# Side-chain preferences of a minibinder against a CheX-like domain

The starting design is a helical minibinder of 66 residues that lies across several helices and adjoining loops of its target, a chemotaxis phosphatase CheX-like domain-containing protein from Desulfobacter.

Target sequence: MKKVLMTAITNSISEVMETMFFMPVETGPETILNESGIDLNTALACRLNFTGDICGNIDLISPAPLVAELASNFLGESKDELTWEKRFGTLSEMLNMVSGNALKNVKCTLPFKIGIPGMITGTDLDGCATCTLVETMDSKMAILLSTSMSQ

Starting design: SFKEYIEKYKELFDKLYALLKKGAKDRITEEEAYESFFKFAKENNLDEEQYEVLYEFFEEWASFYY

This is the structural model for those sequences.
């Protein structure tokens, strides 16, 4: 189940990035978050909770400059005009689209329900966890999938 | 194809984005989402080009949820 979810998520972020953010990406490789090359002290991160046949979180972690570029593309604004609310709001909306698109395509008995994306910080991130890199031409983001048994 | 028009029609795209974000947060149905778009189009008196590019944006957005 976890591998199926991760494949759906990686296919989804590639589609969302290209179509809504106009930024083609390559997904993979997998790495340890602390070894990703992303500076977790300055990165923006958000988490979406989901429930269903399996429960968990999808985390999207991005360097702040990449979030600004994504927000500029999405909103049609120069980076200098972006507020923090617009930048984080764009990362949050990207995770919402990625998660919704991924999970609707996964066969399940109990339909998935997704929460509202929220900001997370270094204390919420497990730097020893495995993540999948999402690489742009000159930058990268990380996706982390955490799963638990349904209660 | 709507990429070329985001800056040109920024005020309309901003209004539509706000509408879609609210609908996603409220977990509206696919039918309600389409009804929201058609109401938006009528209220803003979209011309042919505006309708085409904003509908394309809307359909891409909706595809991620429905």
């Amino acid at each position: 189940m976890k591998k199926v979810l991760m494949t759906a998520i990686t296919n989804s972020i590639s589609e969302v990035m290209e179509t809504m953010f106009f930024m083609p990406v390559e997904t993979g490789p997998e790495t340890i978050l602390n070894e990703s090359g992303i500076d977790l002290n300055t990165a923006l991160a958000c988490r979406l909770n989901f429930t269903g046949d399996i429960c968990g979180n999808i985390d999207l972690i991005s360097p702040a400059p990449l979030v600004a570029e994504l927000a500029s593309n999405f909103l049609g604004e120069s980076k200098d005009e972006l507020t923090w609310e617009k930048r984080f709001g764009t990362l949050s909306e990207m995770l919402n689209m990625v998660s919704g698109n991924a999970l609707k395509n996964v066969k399940c008995t109990l339909p998935f329900k997704i929460g509202i994306p929220g900001m997370i910080t270094g204390t919420d991130l497990d730097g020893c966890a495995t993540c999948t890199l999402v690489e742009t031409m000159d930058s990268k983001m990380a996706i982390l999938l955490s799963t638990s048994m349904s209660q | 194809s709507f990429k070329e028009y985001i800056e040109k029609y920024k005020e309309l795209f901003d209004k539509l984005y706000a509408l879609l974000k609210k609908g996603a947060k409220d977990r509206i149905t696919e039918e309600e989402a389409y009804e929201s778009f058609f109401k938006f189009a009528k209220e803003n008196n979209l011309d042919e080009e505006q309708y085409e590019v904003l509908y394309e944006f809307f359909e891409e957005w909706a595809s991620f949820y429905y």

The binder's first helix rests against target Phe22, its second runs past target Phe74, Leu75, Glu77 and Glu93, and a loop reaches target Ile114. Its fourth helix lays aromatic side chains over target Met20 and Met97. All structures and binding outcomes described here are computed predictions, and none has been measured.

## 1. Positions 1 and 60

The first variant has asparagine in place of Ser1, which makes no stable target contact, and lysine in place of Glu60, which grazes target Thr19 and Met20. It is predicted to bind better and becomes the working design. Lys60 lies against both residues and forms a salt bridge with target Glu15, while Asn1 remains free. Charge pairing is a plausible cause, although neither mutation is tested alone.

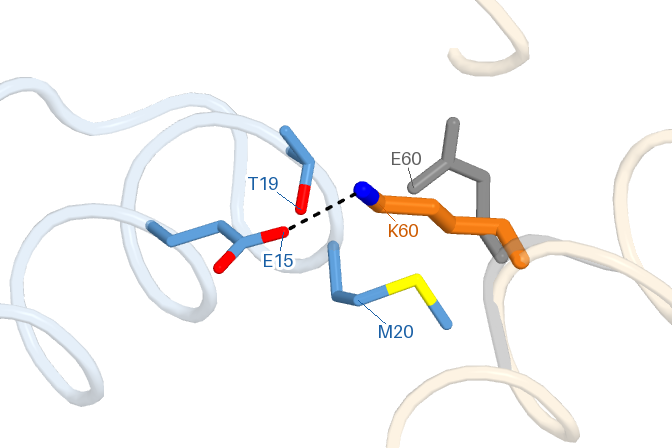
Lysine (orange) in place of Glu60 (gray), with target Glu15, Thr19 and Met20 (blue). Each close-up shows one of several predicted models, with close polar atoms joined by dashes; the discussion ignores those that don't recur across predictions.

## 2. Position 64

Leucine is tried in place of Phe64, which contacts target Glu15, Val16, Met20, Met97 and Asn101 and shares a backbone hydrogen bond with Asn101. Predicted binding is far weaker. The binder sits differently, and Leu64 retains only Met20, suggesting that the broad ring anchors the original arrangement.

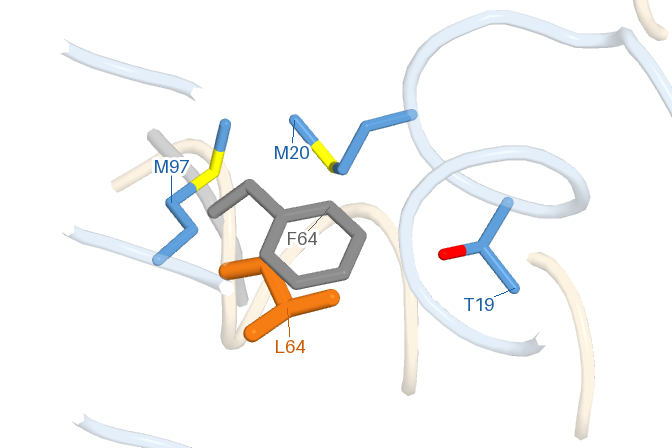
Leucine in place of Phe64 near target Thr19, Met20 and Met97, with the old binder superimposed on the new pose.

## 3. Position 10

Tyrosine stands in place of Lys10, the salt-bridge partner of target Glu77. The mutation is predicted to be harmful. Tyr10 still touches Glu77 and hydrogen-bonds to it, but a neutral hydroxyl probably cannot replace a positive charge.

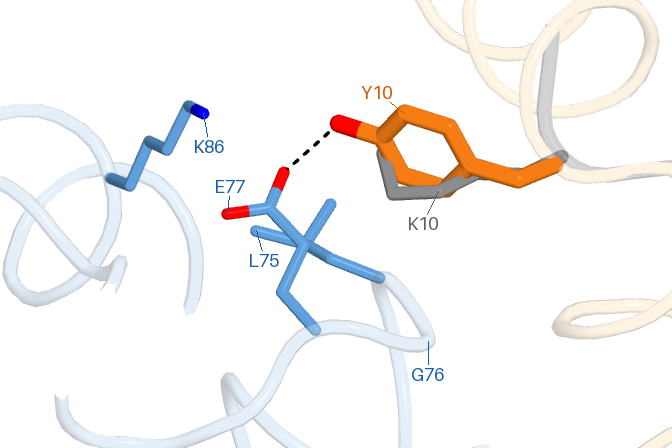
Tyrosine in place of Lys10, with target Leu75, Gly76, Glu77 and Lys86.

## 4. Position 66

This variant has glutamine in place of Tyr66, the terminal residue, which brushes target Lys104. It is predicted to bind far worse. Gln66 rests against Lys104, but hydrogen bonds disappear between binder Arg27 and the target Ile114 backbone, and between binder Tyr65 and target Asn96. The local contacts do not explain the loss, which may be indirect.

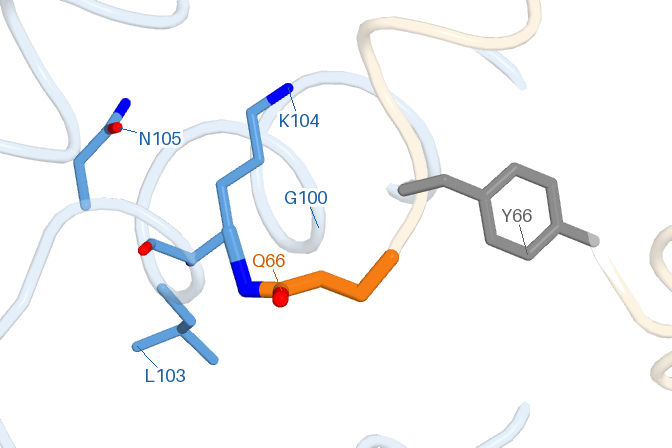
Glutamine in place of Tyr66, with target Gly100, Leu103, Lys104 and Asn105.

## 5. Positions 10, 21 and 65

Aspartate in place of Lys10 accompanies asparagine in place of Lys21 and phenylalanine in place of Tyr65. Lys10 pairs with target Glu77, Lys21 grazes target Glu93, and Tyr65 hydrogen-bonds to target Glu93, Asn96 and the Met97 backbone. The combination is predicted to be deleterious. Asp10 loses the salt bridge, Asn21 still grazes Glu93, and Phe65 meets target Asn96, Met97 and Gly100 without hydrogen bonds. Lost polar interactions at either 10 or 65 could be responsible.

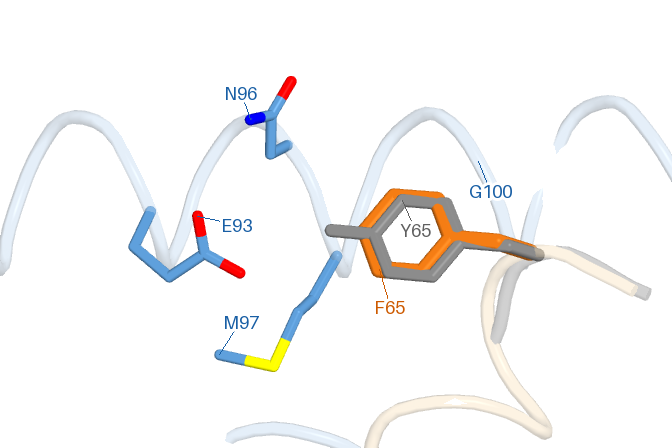
Phenylalanine in place of Tyr65, with target Glu93, Asn96, Met97 and Gly100.

## 6. Position 2

Methionine is placed in the binder in place of Phe2, which leans on target Phe22. The change is predicted to be neutral and is not retained. Met2 keeps the contact, and binder Lys3 gains a hydrogen bond to target Asn73. An aromatic ring appears dispensable here.

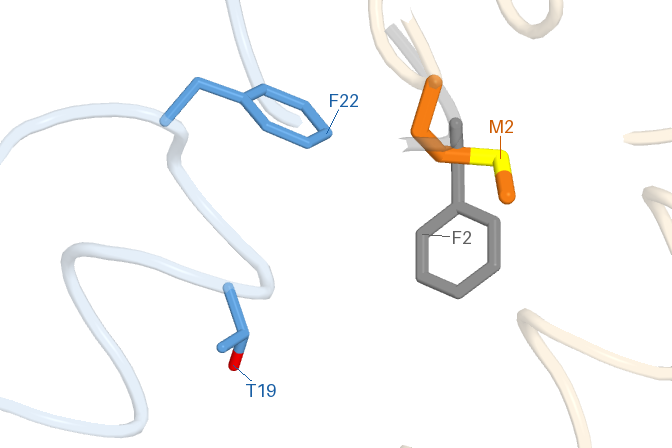
Methionine in place of Phe2, with target Thr19 and Phe22.

## 7. Position 10

Valine in place of Lys10 again alters the partner of target Glu77. Predicted binding is weaker. Val10 only skims target Leu75, Gly76 and Glu77, and the missing salt bridge seems to outweigh a new hydrogen bond from binder Arg27 to target Asn96.

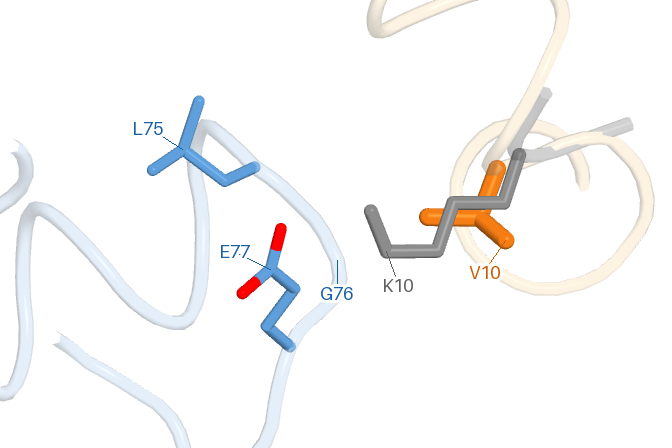
Valine in place of Lys10, with target Leu75, Gly76 and Glu77.

## 8. Positions 6, 10 and 61

This variant has histidine in place of Ile6, leucine in place of Lys10 and arginine in place of Trp61. The old residues contact target Phe22, Glu77 and the Met20–Met97 pair, respectively. It is predicted to bind far worse. No reliable arrangement of the complex emerges, so new contacts cannot be assigned. Losing the salt bridge and bringing polar groups to hydrophobic surfaces may both contribute.

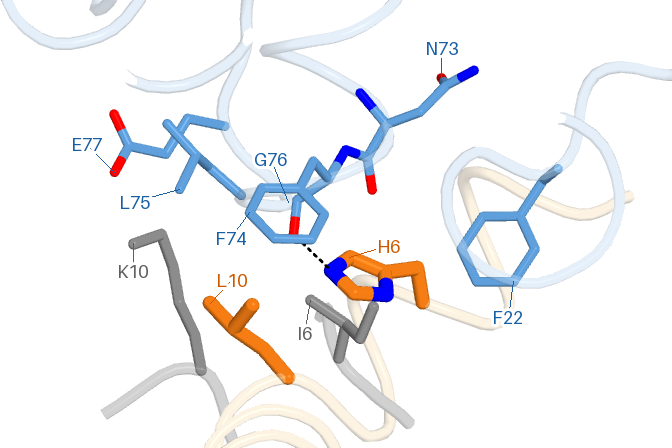
Histidine in place of Ile6 and leucine in place of Lys10, with target Phe22 and Asn73 through Glu77.

## 9. Position 17

Arginine is tried in place of Tyr17, which lies against target Phe74, Leu75 and Glu93. Predicted binding is far stronger, and this becomes the working design. Arg17 stays against Phe74 and Leu75 and adds a hydrogen bond to the Phe74 backbone. Its long chain probably preserves nonpolar contact while delivering a donor to the carbonyl oxygen.

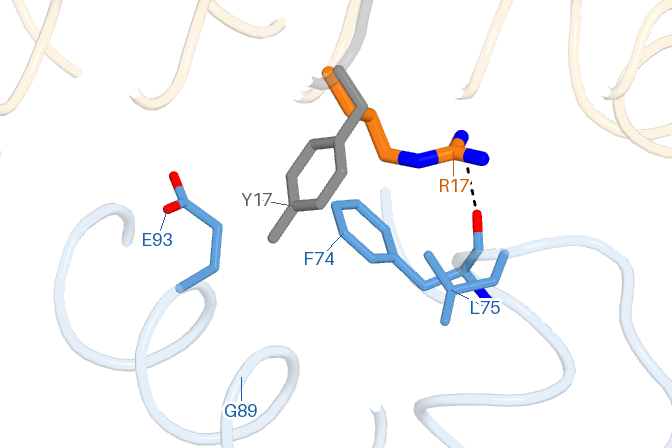
Arginine in place of Tyr17, with target Phe74, Leu75, Gly89 and Glu93.

## 10. Positions 6 and 63

Leucine appears in place of both Ile6, which touches target Phe22, and Ser63, whose backbone hydrogen-bonds to target Lys104. The pair is predicted to be harmful. Those contacts persist, and Leu6 also reaches target Gly76. However, binder Lys60 loses target Glu15 and Met20, and binder Tyr65 loses its hydrogen bond to target Asn96, so a shift along the fourth helix may be the cause.

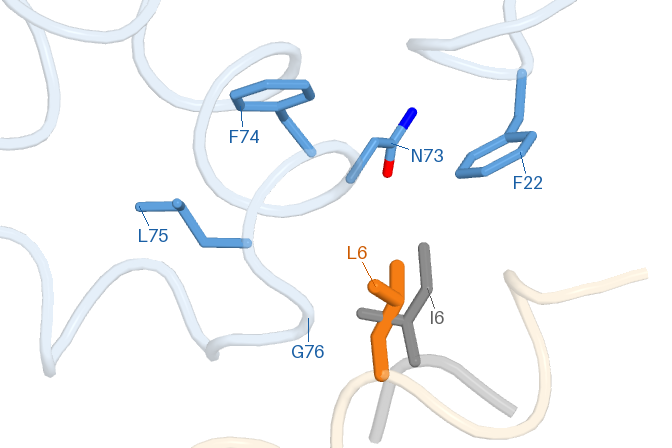
Leucine in place of Ile6, with target Phe22 and Asn73 through Gly76.

## 11. Position 57

Tyrosine stands in place of Phe57, a neighbour of target Met20 and Phe74. The mutation is predicted to be beneficial and joins the working design. Tyr57 keeps only Met20, while binder Arg17 gains a hydrogen bond to the target Leu75 backbone. The benefit may be indirect, as the added hydroxyl has no evident target partner.

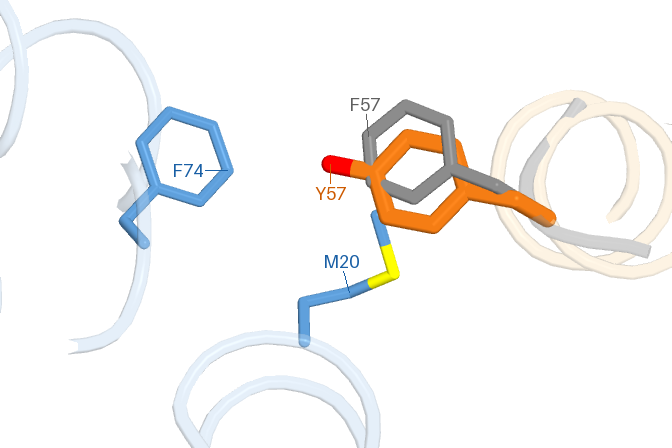
Tyrosine in place of Phe57, with target Met20 and Phe74.

## 12. Position 65

This variant has arginine in place of Tyr65, which now hydrogen-bonds to target Asn96 and covers Asn96, Met97 and Gly100. It is predicted to bind worse. The binder adopts another pose, with Arg65 bonding to the target Phe74 backbone. The tyrosine probably helps seat the fourth helix.

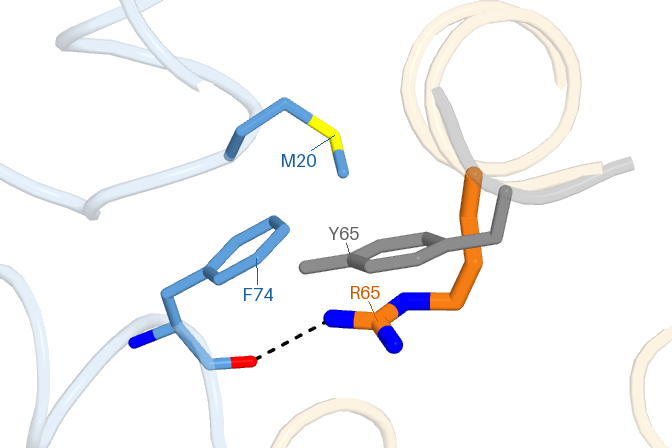
Arginine in place of Tyr65 near target Met20 and Phe74, with the old binder superimposed on the new pose.

## 13. Positions 7, 24 and 60

Lysine in place of Glu7 comes with histidine in place of Ala24 and leucine in place of Lys60. Glu7 touches target Gly76, Ala24 grazes target Asn96, and Lys60 pairs with target Glu15 while lying over Thr19 and Met20. Together the mutations are predicted to be helpful, and all enter the working design.

Lys7 keeps Gly76, His24 reaches target Asn96 and Ile114, and Leu60 keeps Thr19 and Met20 without the salt bridge. Binder Arg17 and Tyr65 lose their hydrogen bonds to target Leu75 and Asn96, respectively. Added surface contact may outweigh these losses, but no single mutation can be credited.

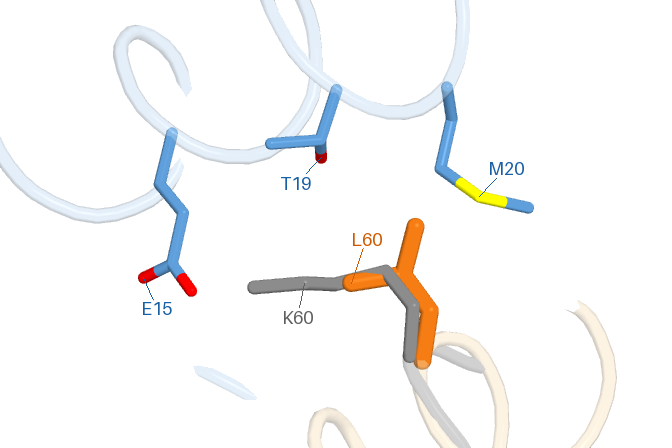
Leucine in place of Lys60, with target Glu15, Thr19 and Met20.

## 14. Positions 2 and 21

Valine in place of Phe2 and aspartate in place of Lys21 alter residues touching target Phe22 and Glu93, respectively. Predicted binding is weaker. Val2 retains Phe22, but Asp21 brings a negative charge near Glu93. Binder Asn1 loses a contact it had acquired with Phe22, and binder His24 leaves target Asn96 and Ile114. Repulsion and looser packing are both plausible causes.

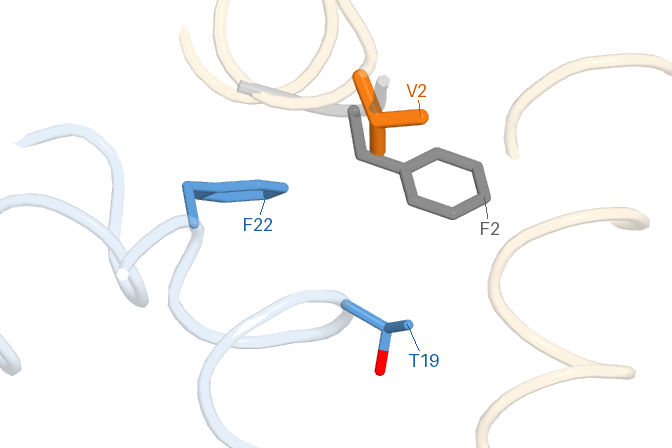
Valine in place of Phe2, with target Thr19 and Phe22.

## 15. Positions 21, 27 and 65

This variant has tyrosine in place of Lys21, valine in place of Arg27 and glutamate in place of Tyr65. Lys21 touches target Glu93, while Arg27 and Tyr65 hydrogen-bond to the target backbone at Ile114 and Met97, respectively. The set is predicted to be deleterious. Tyr21 keeps Glu93, Val27 has no lasting contact, and Glu65 bonds to target Asn96 but sits near the similarly charged Glu93. Repulsion and the lost backbone bonds may outweigh new contacts from binder Trp61 to target Met20, Phe74 and Glu93.

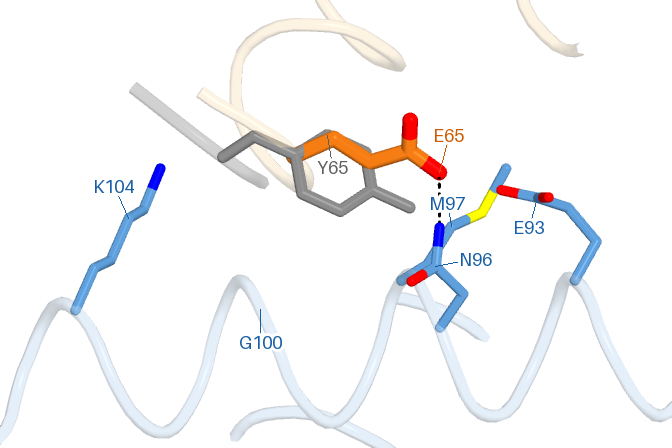
Glutamate in place of Tyr65, with target Glu93, Asn96, Met97, Gly100 and Lys104.

## 16. Positions 2 and 17

Leucine in place of Phe2, beside target Phe22, accompanies phenylalanine in place of Arg17, which touches target Leu75 and bonds to the Phe74 backbone. The variant is predicted to bind worse. Leu2 keeps Phe22, whereas Phe17 touches only Phe74 and cannot donate the hydrogen bond. That loss is a likely contributor, though it is not isolated.

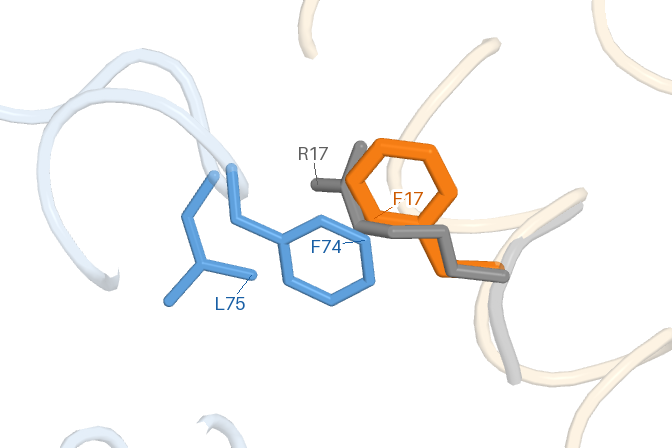
Phenylalanine in place of Arg17, with target Phe74 and Leu75.

## 17. Position 6

Valine is tried in place of Ile6, which rests on target Phe22. The mutation is predicted to be harmless but brings no clear gain, so the working design is unchanged. Val6 contacts target Leu75 instead, perhaps trading one hydrophobic contact for a comparable one.

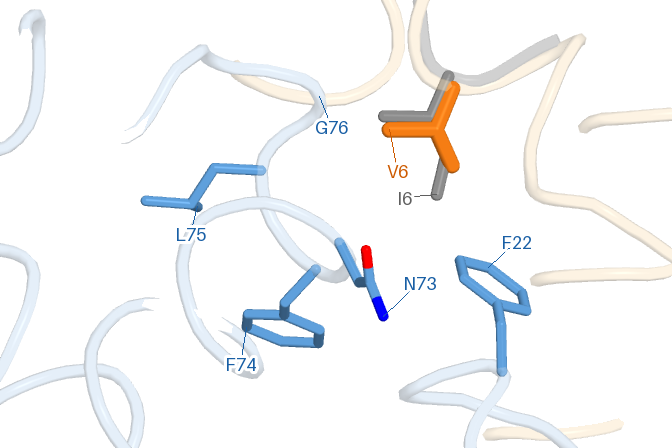
Valine in place of Ile6, with target Phe22 and Asn73 through Gly76.

## 18. Position 1

Isoleucine stands in place of Asn1, which now touches target Phe22. Predicted binding is weaker. Ile1 makes no persistent contact, suggesting that greater hydrophobicity is of little use when the chain end does not settle against the target.

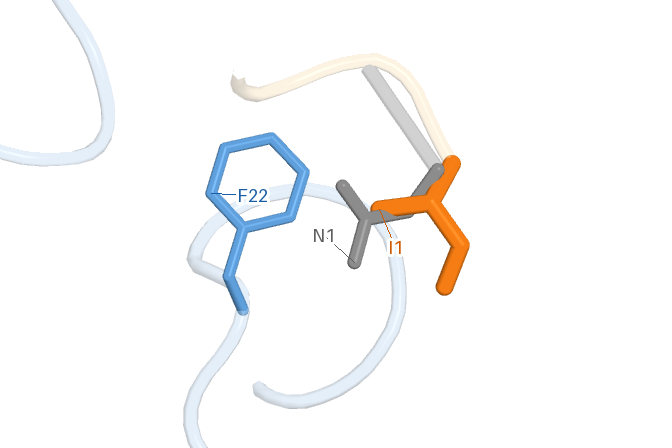
Isoleucine in place of Asn1, with target Phe22.

## 19. Positions 17 and 60

Leucine in place of Arg17, the donor to the target Phe74 backbone, comes with methionine in place of Leu60, which covers target Thr19 and Met20. The variant is predicted to bind far worse. Met60 preserves those contacts, but Leu17 touches Phe74 without the hydrogen bond and loses target Leu75, while binder His24 leaves target Ile114. Removal of the arginine is again a likely cause, although the methionine may contribute.

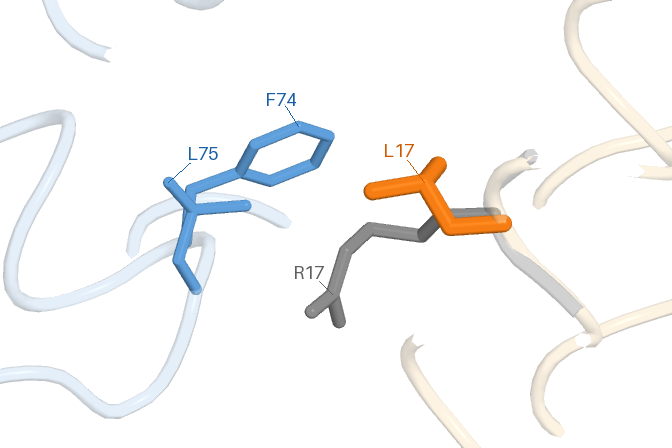
Leucine in place of Arg17, with target Phe74 and Leu75.

## The resulting design and the target's preferences

Variant 13 is the best overall and is predicted to bind far better than the starting design, with a confidently modelled interface. It carries forward Asn1, Lys7, Arg17, His24, Tyr57 and Leu60.

Final design: NFKEYIKKYKELFDKLRALLKKGHKDRITEEEAYESFFKFAKENNLDEEQYEVLYEYFELWASFYY

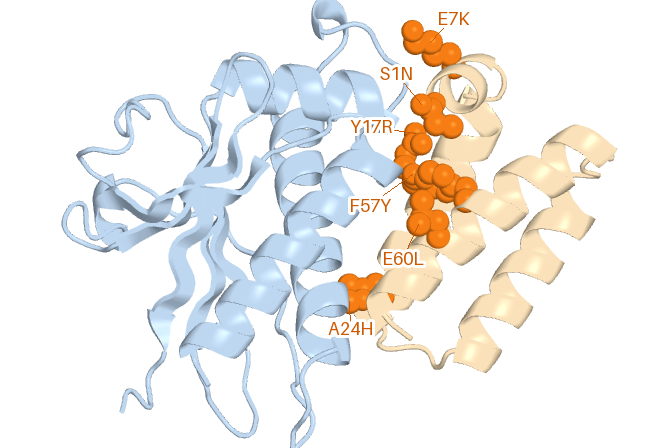
The final complex, with the target pale blue, the binder pale orange and side chains that differ from the start as orange spheres.

The predictions favor long, positively charged side chains facing the target stretch from Phe74 to Glu77: arginine at binder position 17 to reach the backbone, and lysine at 10 to pair with Glu77. Over target Met20 and Met97, they favor the binder's aromatic Tyr57, Phe64 and Tyr65, with Tyr66 retained despite its slight contact. Binder Leu60 and His24 are supported only in combination, as is keeping Arg27 beside the target Ile114 backbone. Near target Phe22, methionine at binder position 2 or valine at 6 is tolerated, while asparagine is preferred to isoleucine at 1.

The predictions disfavor removing the positive charge at 10, the arginine at 17 or the rings at 64 to 66. Less certainly, because the evidence comes from combined mutations, they also argue against acidic side chains at binder positions 21 and 65, next to target Glu93.